# Substitutions in an antibody Fv against nitrogen regulatory protein P-II

The target was nitrogen regulatory protein P-II: MKKLEIVVKPEKLEDLKMILDECKASGLMITNIMGYGNQKGFRQLYRGAEYQVNLLPKVKVESVVDDEAAVQIIDKVVDRINTGNYGDGKIFVYDVEDAVRIRTGERGAEAL

The starting Fv, with heavy (HC) and light (LC) chains each numbered sequentially: VH: EVQLVESGGGLVQPGKSLKLSCEASGFTFSKNFMHWVRQAPGRGLESVAYISRNGGKIKYADAVKGRFTVSRDNAKNLLFLQMNILKSEDTAMYYCARQLEMIFYWGQGTMVTVSS VL: DIQMTQSPSSLPASLGDRVTINCQASQDFGDNLNWYQQKPGKAPKLLIYYVDDLEDGVPSRFSGSGSGRDSSFTISSLESEDIGSYYCQQDDDGKLTFGPGTKLEIK

Predicted structure:
């Protein structure tokens, strides 16, 4: 099992949700975050002085999926979300040792 | 050396079809986004079509939607533009362009003339 | 749809002049703005990418700047080889939008 942690621009969330649905991922966790990195950002005037803002809103989507679905999701995200620009996002991939459904005690893939 | 060679242009009557090809060499074609961009004589540049690395994402200019189809063959390093129901306003030089991040490389173009 | 404008549309200038071409977009371009030079009968040549980064082999007299919806392209000292048309370009999720172009002519 893999946990995918996918960070994208907010305007890409609907495209990302469509990819995850195509790959039959379930149990999405969505978090609004602020990203800081190598993006140039944008410039803002304050009292006539210009300064740079490079802390930008992003969306983090997390899902635990089987290994085959993880490969498919990664391939589709890299193909369809990527624009070639700074700030397209990142995918972090984690091994998941076990999952447990609290209601039933089911373990592993059956708990998903 | 990166090379993009367009072909398939020519003189064609309105309402007819034409298929353009772009042969790529000198880079890993399957890792690059590809574009068709056109320029009418004496006019500016206009994006026609975009295709992602594996074809999962495709975009068209409004003027060509439903008439043009972009496709790619990553095994043969080929980009295609199928142009159906051609109109006189489709007359232009058609460029193949490869995108690596935000850096674009252009072919020399193939001329399409749509005239009675 | 993104709309882009350029000013001026035609620019006669003298050798050694400082030349500035402006580009306006209907939508914030973020970091995604390029400048191209096109000689008659030739494919466009990328000069500036990511607003202000020079492409390899482009002379340092060329520069770009801007943010939000406004970008400027500057030639610090015009040379005879700089004749041609200049285009700004924005990327909207894979669909490219170009400015209408500025024809630079030497008097």
């Amino acid at each position: 099992m893999k946990k995918l942690e996918i960070v994208v621009k907010p305007e890409k969330l609907e495209d990302l949700k469509m990819i995850l649905d195509e790959c039959k991922a379930s149990g999405l966790m969505i978090t609004n975050i602020m990203g800081y990195g190598n993006q140039k950002g944008f410039r803002q005037l304050y009292r006539g002085a210009e300064y740079q803002v490079n802390l930008l809103p992003k969306v983090k989507v997390e899902s635990v999926v089987d290994d085959e679905a993880a490969v498919q999701i990664i391939d589709k995200v890299v193909d369809r979300i990527n624009t070639g620009n700074y700030g397209d996002g990142k995918i972090f991939v984690y091994d998941v040792e076990d999952a447990v459904r609290i209601r039933t005690g089911e373990r592993g893939a059956e708990a998903l | 050396e990166v090379q993009l060679v367009e072909s398939g242009g020519g003189l064609v009557q309105p309402g007819k079809s034409l298929k353009l090809s772009c042969e790529a060499s000198g880079f890993t074609f399957s890792k690059n986004f590809m574009h068709w961009v056109r320029q009418a004589p004496g006019r500016g540049l206009e994006s026609v079509a975009y295709i992602s690395r594996n074809g999962g994402k495709i975009k068209y200019a409004d003027a060509v939607k439903g008439r043009f189809t972009v496709s790619r063959d990553n095994a043969k390093n080929l980009l295609f533009l199928q142009m159906n129901i051609l109109k006189s306003e489709d007359t232009a030089m058609y460029y193949c362009a490869r995108q690596l991040e935000m850096i674009f490389y252009w072919g020399q173009g193939t001329m399409v003339t749509v005239s009675s | 749809d993104i709309q882009m404008t350029q000013s001026p549309s035609s620019l006669p200038a003298s050798l050694g002049d400082r030349v500035t071409i402006n580009c306006q977009a209907s939508q914030d371009f973020g970091d995604n703005l390029n400048w191209y030079q096109q000689k008659p009968g030739k494919a466009p040549k990328l000069l500036i990418y990511y607003v202000d980064d020079l492409e390899d082999g482009v002379p340092s007299r060329f520069s770009g700047s801007g943010s939000g919806r406004d970008s400027s392209f500057t030639i610090s000292s015009l040379e005879s080889e700089d004749i041609g048309s200049y285009y700004c370009q924005q990327d909207d999720d894979g669909k490219l939008t170009f400015g209408p172009g500025t024809k630079l002519e030497i008097k």

All structures and outcomes here were computed predictions, not laboratory measurements.

## Glutamine in place of HC Gly56

Under this substitution, predicted binding to the target was worse. HC Gly56, in CDR-H2, had made a backbone hydrogen bond to target Asp79, whereas the glutamine could not be placed reliably. The loop may have needed glycine's small size or conformational freedom, but the uncertain structure left that open. The starting Fv remained the current lead.

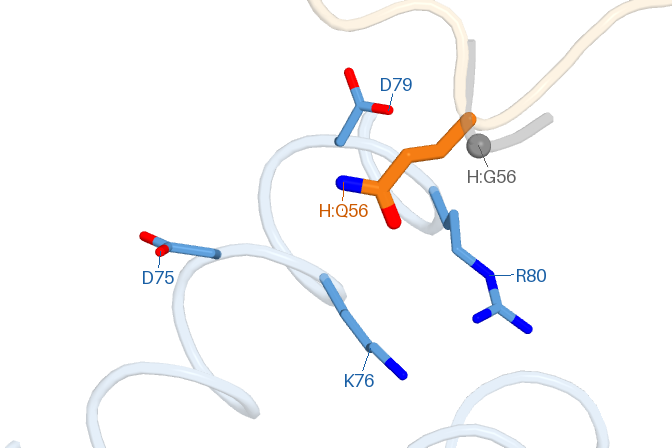
Glutamine (orange) in place of HC Gly56 (gray), with target Asp75, Lys76, Asp79 and Arg80 in blue. Only one of the repeated predictions is pictured each time, with dashes for its possible hydrogen bonds; only those that persist from model to model count as bonds in the text.

## Asparagine in place of LC Asp91

With asparagine at this CDR-L3 position, predicted binding improved. The aspartate had only grazed target Thr83 and Asn85, and the asparagine grazed Thr83 alone, so the contacts did not explain the gain. Possibly a neutral amide was easier to shield from water than an unpaired carboxylate. This design became the current lead.

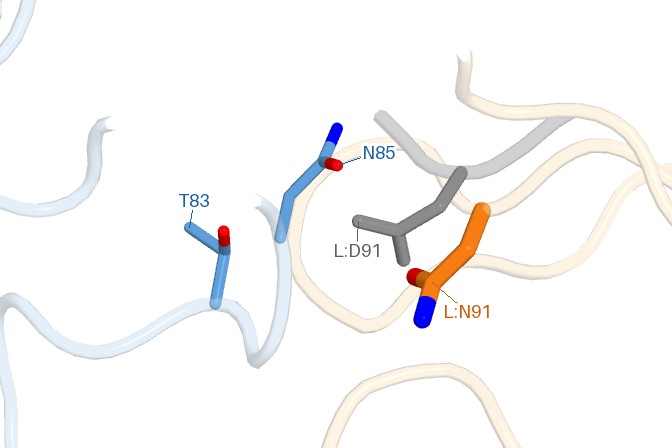
Asparagine in place of LC Asp91, beside target Thr83 and Asn85.

## Histidine in place of HC Gln99

The takeaway for histidine here was that modelled binding deteriorated. HC Gln99, in CDR-H3, had hydrogen-bonded to the backbone of target Thr83, while histidine merely brushed Thr83, Gly84 and Asn85. The shorter, stiffer side chain probably could not put a polar group in the same spot. Contacts also shifted elsewhere, with LC Tyr50 losing its bond to the target Gly84 backbone. Glutamine was retained.

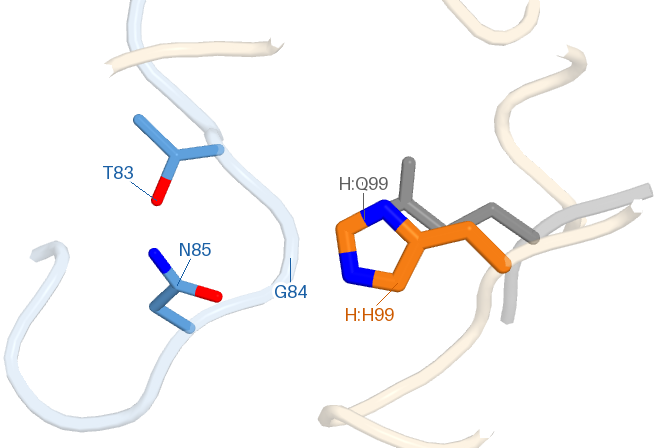
Histidine in place of HC Gln99, with target Thr83, Gly84 and Asn85.

## Asparagine in place of HC Phe33

As for asparagine in CDR-H1, the design was predicted to bind more tightly than the current lead. The phenylalanine ring had rested against target Asn82 and Thr83, and the amide replaced that packing with a hydrogen bond to Asn82. This polar loop seemed to prefer a polar partner. HC Arg53 also traded a bond to the target Val78 backbone for packing against Val78 and Asp79, and LC Tyr50 lost its bond to target Gly84. The substitution was carried forward.

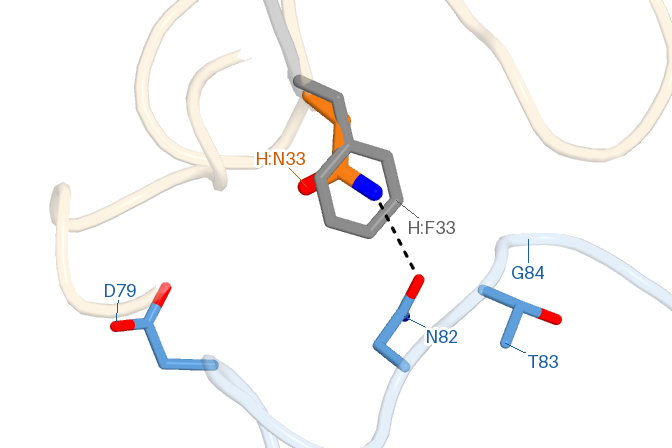
Asparagine in place of HC Phe33, near target Asp79, Asn82, Thr83 and Gly84.

## Leucines in place of HC Arg53 and HC Asn54, tyrosine in place of LC Asp31

Under these three substitutions, computed binding was better. The new residues kept their predecessors' partners: HC Leu53 lay against target Val78 and Asp79, HC Leu54 against target Asp79, and LC Tyr31, in CDR-L1, against target Lys40. Both leucines preserved the bonds to Asp79, which came from their main chain.

The new contacts appeared elsewhere. HC Met102 reached target Tyr86, and LC Asn91 hydrogen-bonded to target Thr83 and Asn85. The Fv may have settled more snugly overall, but no single substitution could take the credit. All three entered the current lead.

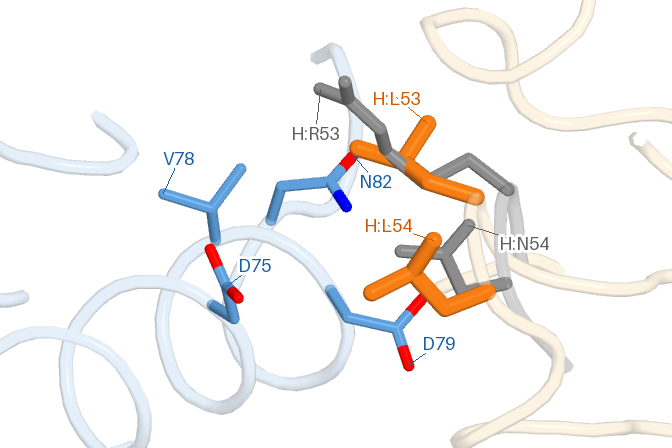
Leucines in place of HC Arg53 and HC Asn54, with target Asp75, Val78, Asp79 and Asn82.

## Isoleucine in place of HC Leu53, phenylalanine in place of LC Tyr31, glutamate in place of LC Asn32

With this combination, predicted binding weakened. HC Ile53 kept the leucine's contacts, and LC Phe31 spread from target Lys40 onto Gly41, Arg43 and Gln52. LC Glu32 still lay against target Asn85, adding a hydrogen bond to it and a salt bridge to target Lys9.

Against those gains, LC Asn91 lost its bonds to target Thr83 and Asn85, and LC Asp93 came away from Thr83. The longer glutamate may have disturbed CDR-L3, though its effect could not be separated from the others. None was kept.

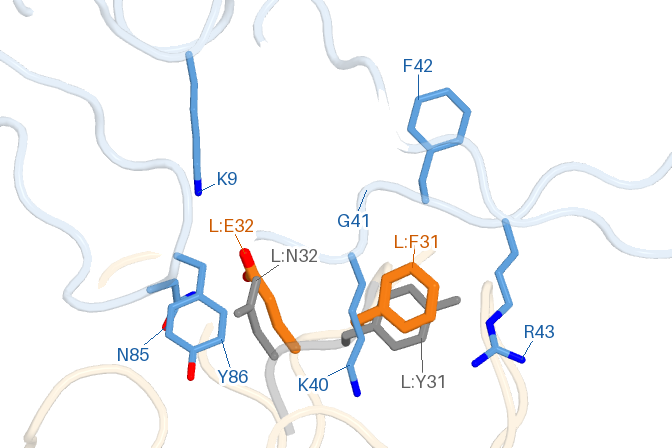
Phenylalanine in place of LC Tyr31 and glutamate in place of LC Asn32, with target Lys9, Lys40, Gly41, Arg43 and Asn85.

## Alanine in place of LC Glu55

The upshot for alanine here was that predicted binding held steady. Neither side chain at this CDR-L2 position made a lasting contact with the target, which probably explained why removing the charge mattered little. The current lead was unchanged.

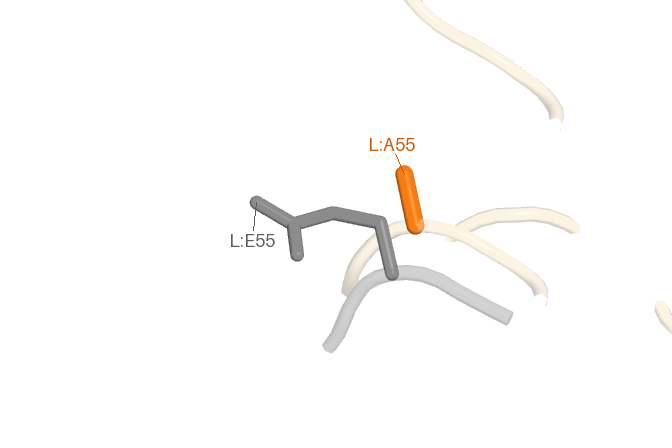
Alanine in place of LC Glu55, with no target residue close enough to be drawn.

## Serine in place of LC Asn32, alanine in place of LC Glu55

As for this pair, the design was expected to bind more tightly. LC Asn32 had sat against target Asn85, which the smaller serine only skimmed, and LC Ala55 again made no lasting contact. Elsewhere, HC Met102 shifted from target Tyr86 to Gly84, LC Tyr50 left target Lys40 and regained its bond to the Gly84 backbone, and LC Asp53 formed a salt bridge with target Lys40. LC Asn91 lost its bond to target Thr83.

Since alanine alone had been neutral, serine was the likelier cause, perhaps by making room for the target loop. Both substitutions were carried forward.

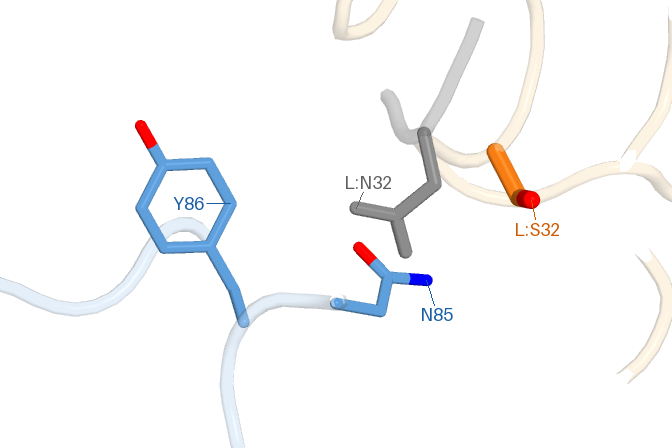
Serine in place of LC Asn32, beside target Asn85 and Tyr86.

## Aspartate in place of HC Glu101

Under this conservative CDR-H3 substitution, modelled binding was worse. Glutamate had made glancing contact with target Thr83 and Gly84, and aspartate did so only with Gly84. HC Met102 and LC Tyr50 both lost their hold on target Gly84, the tyrosine engaging target Lys40 instead. The cost therefore looked indirect, as though the longer acid had helped position its neighbours. Glutamate stayed.

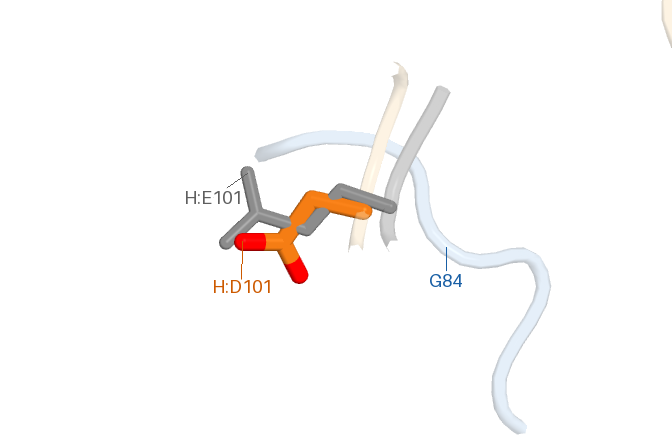
Aspartate in place of HC Glu101, near target Gly84.

## Valine in place of HC Leu53

With valine here, computed binding weakened. It kept the backbone bond and packing with target Asp79 but no longer reached target Val78, and HC Asn33 lost its hydrogen bond to target Asn82. The shorter, β-branched side chain may have changed how the heavy chain sat against the helix and adjoining loop. The current lead kept leucine.

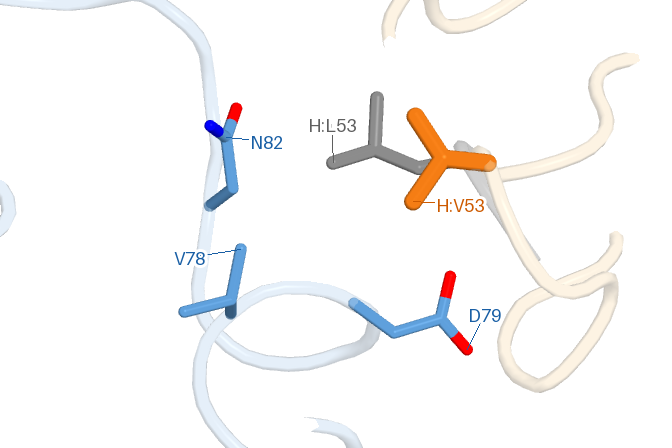
Valine in place of HC Leu53, with target Val78, Asp79 and Asn82.

## Glutamine in place of HC Asn33

The takeaway for glutamine was that predicted binding held steady. The longer amide kept the hydrogen bond to target Asn82 and added one to its backbone, while HC Lys57 lost its own bond to that backbone. This looked like an even exchange, and asparagine remained.

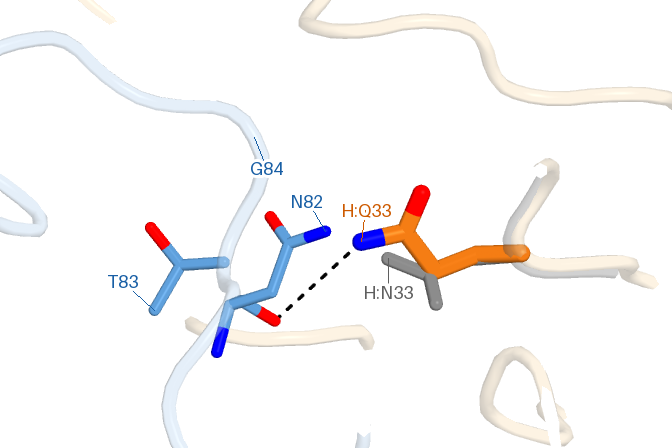
Glutamine in place of HC Asn33, beside target Asn82, Thr83 and Gly84.

## Glutamate in place of LC Tyr31, leucine in place of LC Asp93

As for these two substitutions, the design was predicted to bind far more loosely. In the current lead, LC Tyr31 covered target Lys40, Gly41 and Arg43 and bonded to the Gly41 backbone. Glutamate lay against target Gln39 and Lys40 and bonded to the Lys40 and Gly41 backbone, but lost Arg43. LC Leu93 touched target Lys12 and Thr83, yet could not replace the aspartate's salt bridge to Lys12.

HC Lys57 also gave up its bonds to the target Arg80 and Asn82 backbone for a salt bridge with target Asp15, and HC Met102 left target Gly84. Losing an aromatic surface and a charge pair together plausibly unsettled the whole interface. Neither substitution was kept.

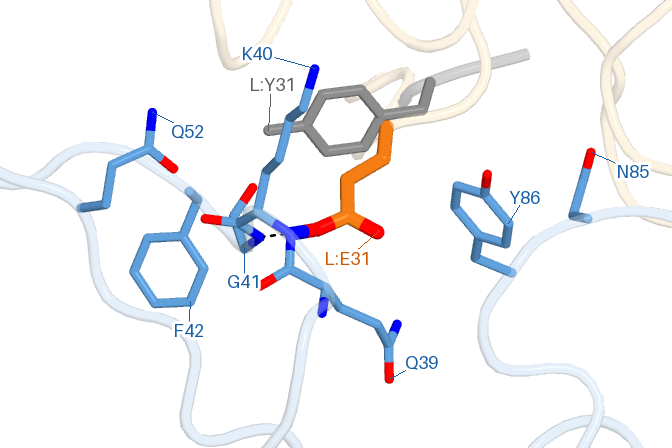
Glutamate in place of LC Tyr31, with target Gln39, Lys40, Gly41 and Phe42.

## Glycine in place of HC Leu54

Under this truncation, expected binding was essentially unaffected. Glycine lost the leucine's packing against target Asp79 but kept the backbone hydrogen bond, suggesting that the main chain did the work here. HC Leu53 also lost touch with target Val78, so that contact alone probably did not explain the earlier valine result. Leucine stayed.

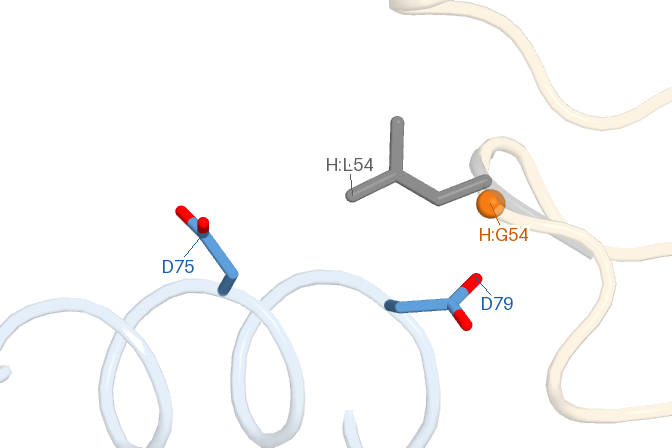
Glycine in place of HC Leu54, near target Asp75 and Asp79.

## Alanine in place of HC Ser52, tyrosine in place of HC Leu53

With this CDR-H2 pair, modelled binding weakened. Alanine still touched target Asp79 but lacked the hydroxyl that had hydrogen-bonded to it. Tyrosine kept the backbone bond and the contact with target Val78, while its other packing moved from target Asp79 to Asn82. Either the missing hydroxyl or the bulky ring could have been responsible, and both substitutions were dropped.

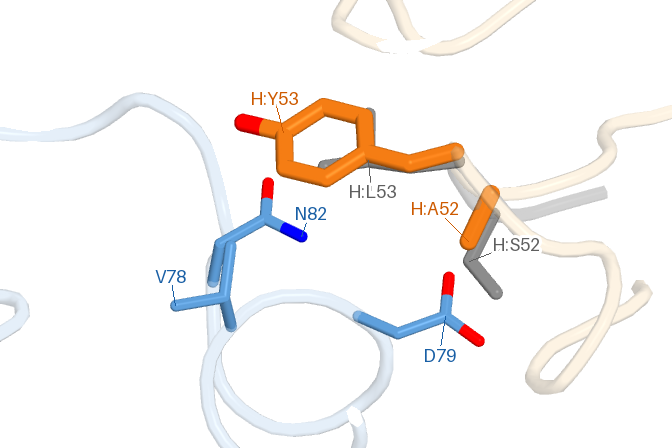
Tyrosine in place of HC Leu53 and alanine in place of HC Ser52, with target Val78, Asp79 and Asn82.

## Arginine in place of HC Leu54, aspartate in place of LC Tyr31

The upshot for these charged residues was that predicted binding deteriorated. HC Arg54 kept the contacts with target Asp79 and added a salt bridge to target Asp75. LC Asp31 touched only target Lys40, giving up the tyrosine's contacts with Gly41 and Arg43, while HC Met102 and LC Tyr50 lost target Gly84. Since HC position 54 had tolerated glycine, the missing tyrosine was the stronger suspect, although a penalty from arginine could not be excluded. The current lead stood.

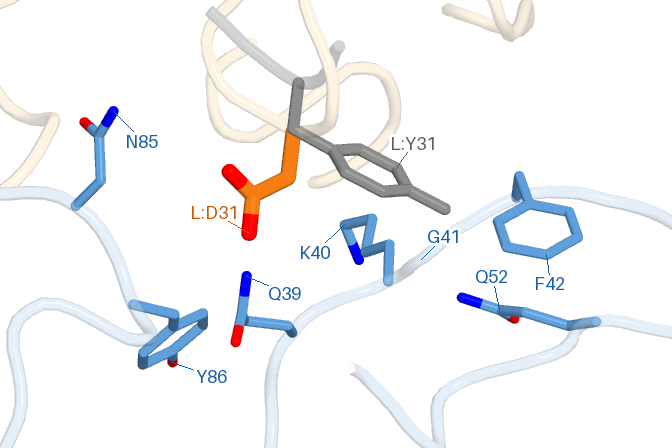
Aspartate in place of LC Tyr31, with target Gln39, Lys40, Gly41 and Phe42.

## The substitutions carried forward

The best design overall combined HC Asn33, Leu53 and Leu54 with LC Tyr31, Ser32, Ala55 and Asn91. It was predicted to bind far better than the starting Fv, through a confidently modelled interface.

Its sequence was: VH: EVQLVESGGGLVQPGKSLKLSCEASGFTFSKNNMHWVRQAPGRGLESVAYISLLGGKIKYADAVKGRFTVSRDNAKNLLFLQMNILKSEDTAMYYCARQLEMIFYWGQGTMVTVSS VL: DIQMTQSPSSLPASLGDRVTINCQASQDFGYSLNWYQQKPGKAPKLLIYYVDDLADGVPSRFSGSGSGRDSSFTISSLESEDIGSYYCQQNDDGKLTFGPGTKLEIK

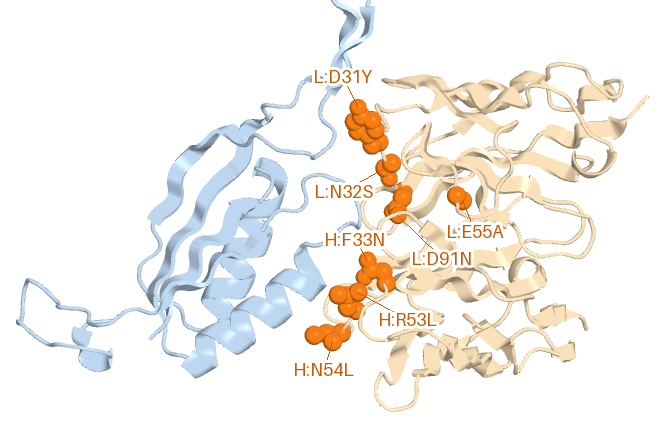
The whole final complex, with the target in pale blue, the Fv in pale orange and the side chains that differ from the start as orange spheres.

## What the predictions favored against P-II

At the target helix, the predictions favored a CDR-H2 that surrounded Asp79 with hydrogen bonds, from the HC Ser52 hydroxyl and the backbone of HC positions 53, 54 and 56. Glycine was preferred to glutamine at HC 56 and leucine to valine at HC 53, while the HC 54 side chain was dispensable.

Along the target loop from Asn82 to Tyr86, they favored neutral polar partners: either amide at HC 33, glutamine at HC 99, asparagine at LC 91 and probably a small serine at LC 32. HC Met102 and LC Tyr50 supplied packing. Phenylalanine at HC 33, histidine at HC 99 and aspartate at HC 101 or LC 91 were best avoided.

At the target's basic residues, the favored design paired LC Asp52 with Lys40 and Arg43, LC Asp53 with Lys40, and LC Asp93 with Lys12, and it laid LC Tyr31 across target Lys40, Gly41 and Arg43. Designs that swapped this tyrosine for an acid, or removed the LC Asp93 charge or HC Ser52 hydroxyl, were predicted to bind more weakly, though each carried a second substitution. An added salt bridge was no guarantee of better predicted binding when contacts with the target's Asn82 to Tyr86 loop were lost along the way.